Mutating a nanobody against ribosome-binding factor A

The target was ribosome-binding factor A from Myxococcota: MSEGRRARRVAELLRMHVTQLIARELGDPSLDALVITTVDVPDDLSIARIGVRLMVGDDDDKARKRSLRSLHRASGRLRRMLAPRLELRRVPELSFSYDTGHDAERRVEELLEEIHAESPED

The starting nanobody, numbered sequentially: QVQLVESGGGLVQAGGSLRLSCVVSGSVPSHPFMGWYRQAPGKQRELVAAILSRGSPIYVDSVKGRFTISKDNAKKTVYLQMNSLKPEDTADYFCNLLDMSSDDDDVWGQGTQVTVSS

Folding the sequences together gives this model.
């Protein structure tokens, strides 16, 4: 269902570009501690489902909502900046959600990050 | 058929430099993704750097400022200049080519080992 090589490459590129655009181009302090944890793109490239988390400080509901609101407001600008970087005919719609269901996986990932710093691949 | 041949790996002291090359034999697609990935033992393969058809590069944050990806279209070659190497850069490095305009499978090289000693 979702295994196209192209969709996987688009997801990888989106993860890298969006991470860097948030850090360098948006200038929004509510996004300073934000990291992208997952990117899922279906084969038709219609949408990119992007999971995010706050890495530093309190992970409370107010901070989560502020971050998602900022990303939502920036989504059009992000897509415009992504278009030339992806070199695709179609830039996926961006759908941001807070990654709350990864607490167990995150714990495993944190242990594995000491091991896997050399070769993550989604 | 299209093949990718990497070269330039080896053993180097921390702080040193290496330049990896990836030569494409055969036809380069019109909308290529060309990337360098790395994989350490027991780890998942990770994208390190990529360059698209119009030449804009992207890097994973852990190598930014130290590594430079570039390409020479006339030679059908992609380079990864690796400076200020650290032991955590030790891995097998693989070149990847994908046609972003089609559903064809990507092509991988056989890899070149980079070992950075402390």
């Amino acid at each position: 269902m979702s295994e196209g090589r192209r969709a996987r490459r688009v997801a990888e590129l989106l993860r890298m570009h969006v991470t860097q655009l948030i850090a360098r181009e948006l200038g929004d302090p509510s996004l300073d501690a934000l990291v992208i944890t997952t990117v899922d793109v279906p084969d038709d490239l219609s949408i990119a489902r992007i999971g995010v988390r706050l890495m530093v400080g309190d992970d409370d509901d107010k901070a989560r909502k502020r971050s998602l609101r900022s990303l939502h407001r920036a989504s059009g600008r992000l897509r415009r900046m992504l278009a030339p970087r992806l070199e695709l005919r179609r830039v996926p719609e961006l759908s941001f959600s807070y990654d709350t269901g990864h607490d167990a996986e995150r714990r495993v990932e944190e242990l594995l990050e000491e091991i896997h710093a050399e070769s993550p691949e989604d | 058929q299209v093949q990718l041949v990497e070269s330039g790996g080896g053993l180097v002291q921390a702080g040193g430099s290496l330049r990896l090359s990836c030569v494409v034999s055969g036809s380069v697609p019109s909308h290529p993704f060309m990337g360098w990935y790395r994989q350490a033992p027991g780890k998942q393969r990770e994208l390190v750097a990529a360059i698209l058809s119009r030449g804009s590069p992207i890097y994973v944050d852990s190598v930014k400022g130290r590594f430079t990806i570039s390409k020479d279209n006339a030679k059908k070659t992609v380079y990864l200049q690796m400076n200020s190497l650290k032991p955590e850069d030790t891995a097998d490095y693989f070149c990847n080519l994908l046609d972003m305009s089609s559903d064809d499978d990507d092509v991988w090289g056989q890899g070149t080992q980079v070992t950075v000693s402390s």

All structures and binding effects here were predicted, and none were measured.

Round 1 tried L52K, Y59V, N96Y and D103E. My read of the prediction: probably a large loss in affinity. No reliable complex emerged. Binder Leu52 had rested against the target's Leu13, Leu86 and Glu87, a partly greasy spot where lysine may fit poorly, though any of the four mutations could have been responsible.

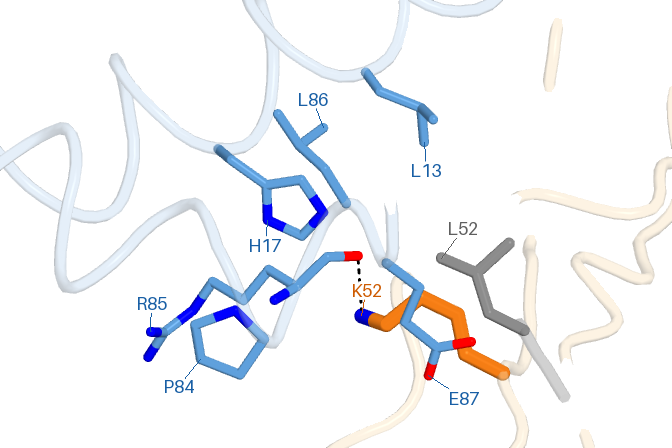
L52K (old side chain gray, new orange) near target Leu13, Leu86 and Glu87 (blue). These views use one predicted model apiece and draw its polar contacts as dashes; the text counts only contacts that most of the models share.

Round 2 tried I58V alone, flagged as a possible large affinity gain. Like isoleucine, the smaller CDR2 valine lay against the target's Met16 and His17. Binder Leu47 gained packing with target Glu12, while binder Ser53 lost a hydrogen bond to target Glu87. These shifts hardly explained so large a gain. This became the parent.

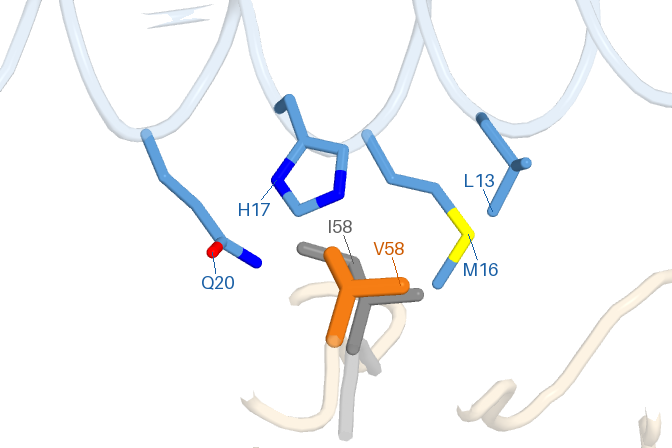
I58V beside target Leu13, Met16, His17 and Gln20.

Round 3 combined R54K, N96D and L98G, which on this prediction would leave binding about the same. Binder Lys54 kept arginine's contacts with target Glu87. In CDR3, Asp96 formed salt bridges with the target's Arg8 and Arg9, while Gly98 gave up leucine's packing on target Arg5 and Arg9. The effects may have cancelled, and the parent stayed.

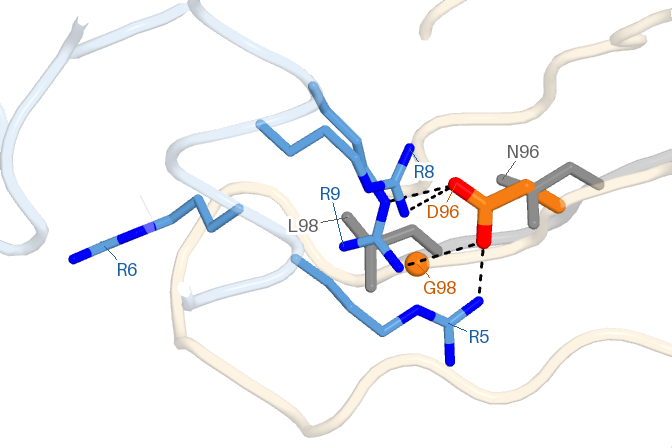
N96D and L98G with target Arg5, Arg6, Arg8 and Arg9.

For round 4, consider L52I with R54N, which worsened predicted binding sharply. The model found no dependable pose. Both original CDR2 residues had touched target Glu87, so branching closer to the backbone at 52 or removing the positive charge at 54 might have unsettled that region. Neither was kept.

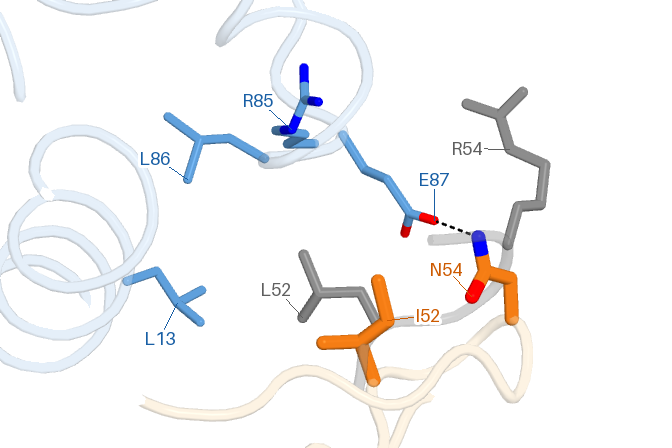
L52I and R54N near target Leu13, Leu86 and Glu87.

In round 5, L98G, S102T and D105I rendered the modelled binder stickier. The three new CDR3 residues only grazed the target, and the binder's Tyr37 and Asn96 lost hydrogen bonds to target Arg9. However, binder Met100 now nestled against the target's Leu13 and Leu88, and binder Asp103 bonded to the backbone of target Arg6. I inferred that the loop had settled differently, letting methionine cover a hydrophobic patch. All three were carried forward.

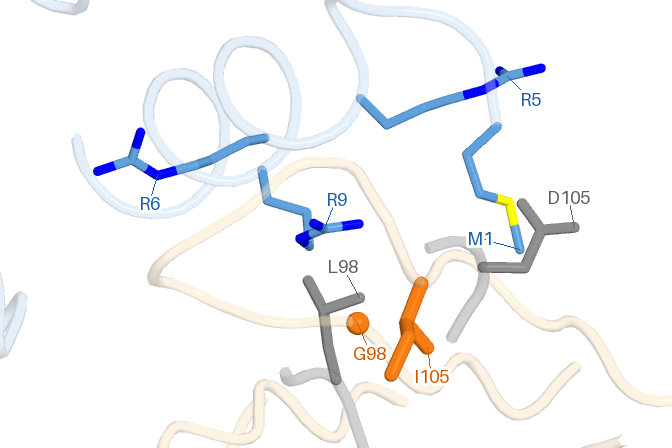
L98G and D105I with target Arg5, Arg6 and Arg9.

After round 6's D99V and D103W, the binder was expected to hold on far more loosely than the parent. It had no credible placement. Binder Asp103 had hydrogen-bonded to the backbone of target Gly4 and Arg6, and binder Asp99 had made a backbone bond with target Arg9. Losing two acids beside so many arginines was a plausible cause. Both mutations were dropped.

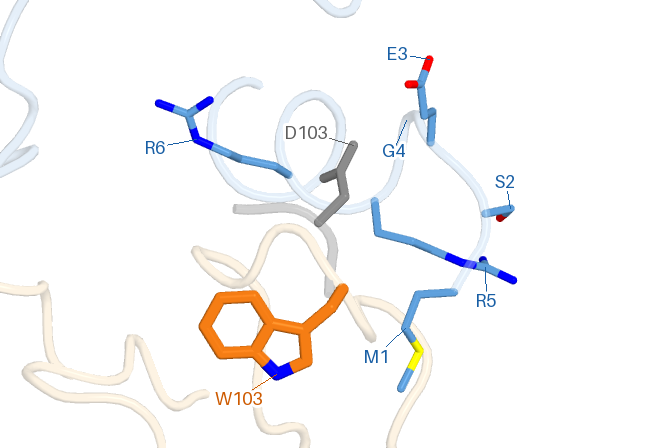
D103W laid onto the parent's pose, near target Gly4, Arg5 and Arg6.

Round 7 paired S53L with G55A, and my read of the model was a probable gain in affinity. Binder Leu53 kept serine's backbone hydrogen bond to target Glu87. Where glycine had only brushed that glutamate, binder Ala55 made a backbone bond to it and packed against both it and target Arg85. His31 in CDR1 also gained hydrogen bonds to the glutamate. The pair seemingly fitted the binder more closely around this target loop, and the design became the parent.

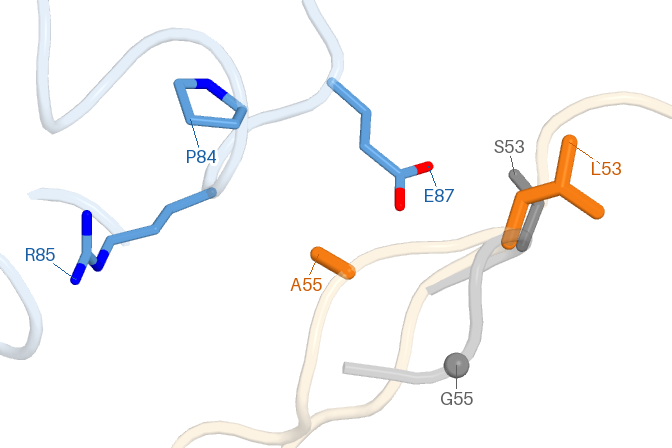
G55A and S53L near target Arg85 and Glu87, with the old binder laid onto the new pose.

Round 8 tried F33Y, L52I, Y59T and G98Y, flagged as a possible large affinity loss. The first three preserved their positions' contacts, and binder Tyr98 added packing on the target's Arg5, Arg6 and Arg9. Elsewhere, binder His31 lost a bond to target Glu87, and binder Tyr37 lost its bond to target Arg8 and its packing on target Glu12. Bulk in CDR3 may have come at the expense of other contacts. The parent stood.

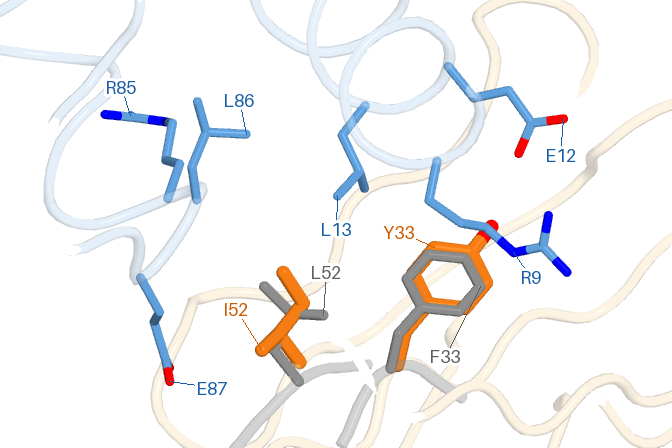
L52I and F33Y with target Arg9, Leu13, Leu86 and Glu87.

Round 9 brought Y59R, G98Y and T102D, which on this prediction would make binding much weaker. The pose shifted. Binder Tyr98 again lay against the arginines, but binder Arg59 lost the backbone bond to target Gln20, and binder Asp102 lost the one to target Arg9. Framework Leu47 also left target Met16. As in round 8, new contacts at 98 accompanied losses elsewhere, and nothing was kept.

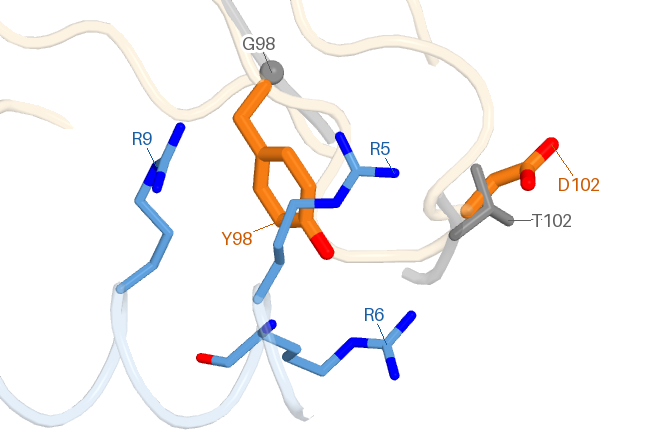
G98Y and T102D near target Arg5, Arg6 and Arg9, with the old binder laid onto the new pose.

For round 10, consider F33M, G98S and D99S, which tended to worsen modelled binding. Binder Met33 covered the target's Arg9 and Leu13 as phenylalanine had, and binder Ser98 touched that same arginine. However, position 99 lost its backbone bond to it, and binder Tyr37 lost its bond to target Arg8. A looser grip on the basic helix could explain the decline. The parent was retained.

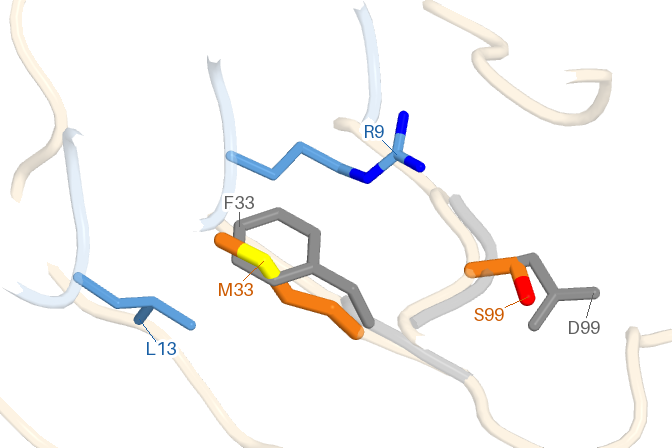
F33M and D99S with target Arg9 and Leu13.

In round 11, H31K, F33K, R54Y and Y59H made the binder far less sticky in the prediction. No trustworthy pose remained. Lysine replaced the binder ring that had covered target Leu13, and two binder residues bonded to target Glu87 changed at once. Either disruption might have sufficed, and the set was discarded.

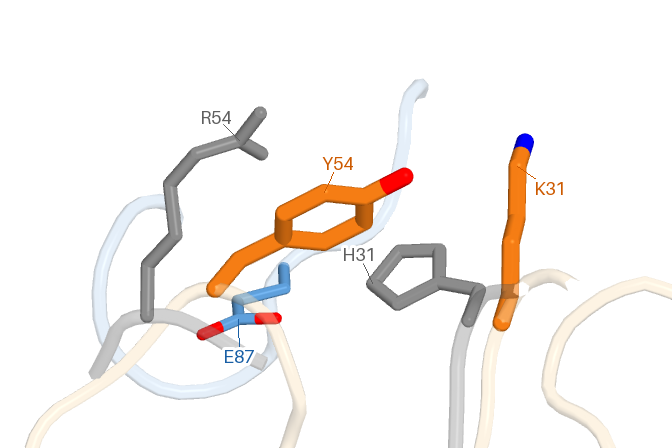
R54Y and H31K laid onto the parent's pose, beside target Glu87.

After N96L and D106N in round 12, the computed hold was far looser than the parent's. The model could not place the binder reliably. Binder Asn96 had made only glancing contact, whereas binder Asp106 had formed salt bridges with the target's Arg5, Arg8 and Arg9. Asparagine keeps roughly that shape without the charge, so I suspected D106N more. The parent stayed.

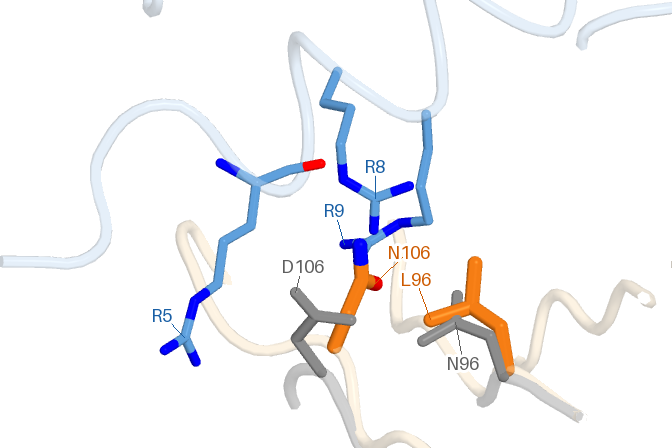
D106N and N96L laid onto the parent's pose, near target Arg5, Arg8 and Arg9.

Round 13 tested H31N, L53S and G98L. My read: probably a large drop in predicted affinity. Binder Asn31 lost histidine's hydrogen bonds to target Glu87, although binder Ser53 kept its backbone bond there. Binder Leu98 packed against the arginines, but binder Leu52 left target Leu86 and binder Asp61 lost a bond to target Gln20. Enlarging position 98 had again coincided with losses elsewhere. None of the three was adopted.

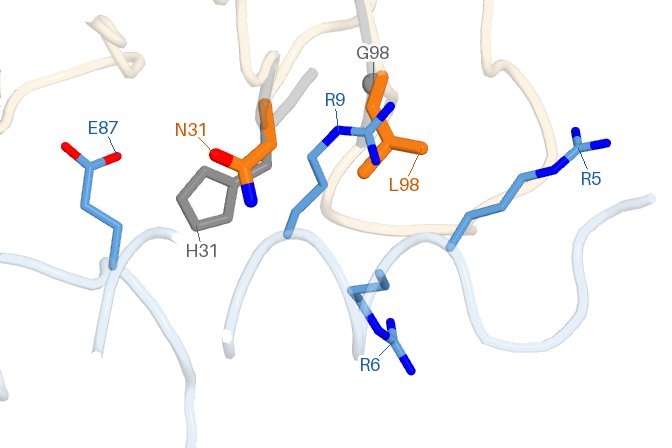
G98L and H31N with target Arg5, Arg6, Arg9 and Glu87.

Round 14 tried L52Y, D103Y and D106Y, flagged as a possible large affinity loss. There was no convincing complex. Bulky neutral rings replaced both the binder leucine beside target Leu86 and two binder acids facing the target's arginines, so crowding and lost charge were both candidate causes. The parent was unchanged.

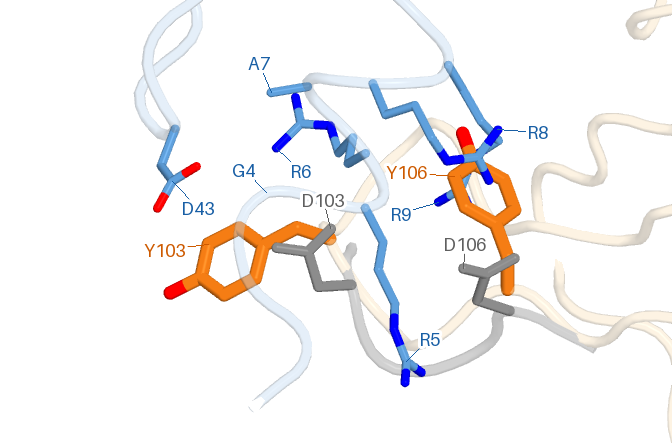
D103Y and D106Y laid onto the parent's pose, near target Arg5, Arg6, Arg8 and Arg9.

Round 15 combined V58I, Y59T, S101D and T102R, which on this prediction would make binding stronger. Binder Ile58 reached target Gln20 as well as Met16 and His17. Binder Thr59 kept the backbone bond to that glutamine, and framework Lys64 gained packing on target Arg24. The binder's Asp101 and Arg102 only skimmed the target, and its Met100 left target Leu88. Restoring isoleucine reversed round 2, suggesting that the preferred size at 58 depended on its surroundings, though the other mutations may have supplied the gain. All four entered the parent.

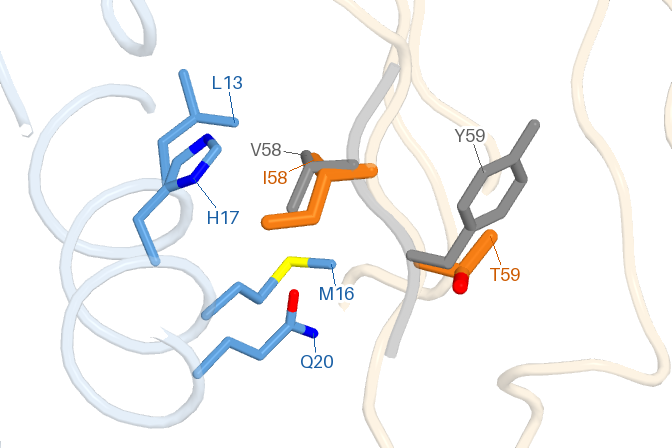
V58I and Y59T with target Met16, His17 and Gln20.

After round 16's D99L, I105F and D106K, the binder was predicted to hold on far more loosely than the parent. No reliable pose was found. Binder Asp106 had paired with the target's Arg5 and Arg8, which would likely repel lysine, although the two hydrophobic substitutions may also have contributed. These were dropped.

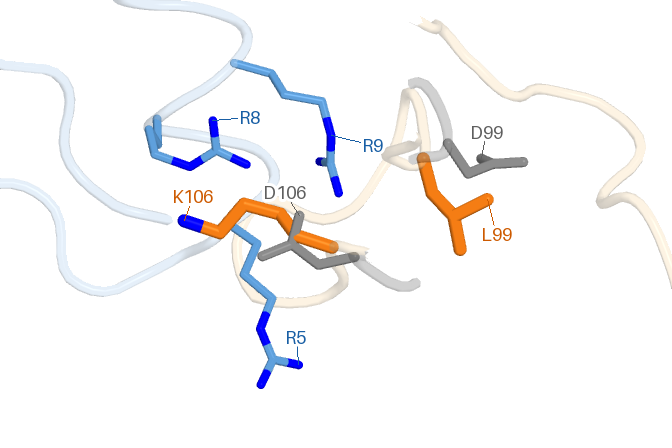
D106K and D99L laid onto the parent's pose, near target Arg5, Arg8 and Arg9.

The best design came from round 15 and was predicted to bind far better than the start. It carried S53L, G55A, Y59T, L98G, S101D, T102R and D105I: QVQLVESGGGLVQAGGSLRLSCVVSGSVPSHPFMGWYRQAPGKQRELVAAILLRASPITVDSVKGRFTISKDNAKKTVYLQMNSLKPEDTADYFCNLGDMDRDDIDVWGQGTQVTVSS

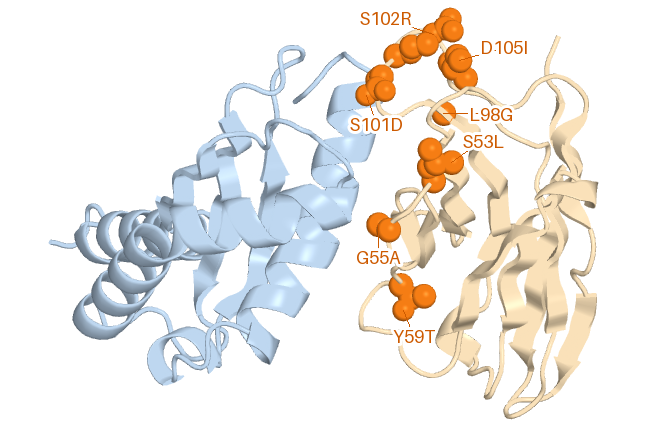
The final complex, with the target pale blue, the binder pale orange and side chains that differ from the start as orange spheres.

Against the target's basic helix from Arg5 to Arg9, the predictions favored acids at binder positions 103 and 106, with Tyr37 hydrogen-bonding to target Arg8 and Glu12. Around target Leu13 and Met16, they favored hydrophobic binder residues: Phe33, Leu47, Met100 and valine or isoleucine at 58. The target's Arg85 to Glu87 stretch suited binder His31, Leu52, the Leu53 and Ala55 pair, and a positive residue at 54. Binder position 59 reached target Gln20 through its backbone and accepted tyrosine or threonine.

The predictions argued against replacing binder Asp103, Asp106, Leu52 or Phe33, and against enlarging position 98 once it was glycine. Those warnings all came from combined mutations, so the role of each single residue remained an inference.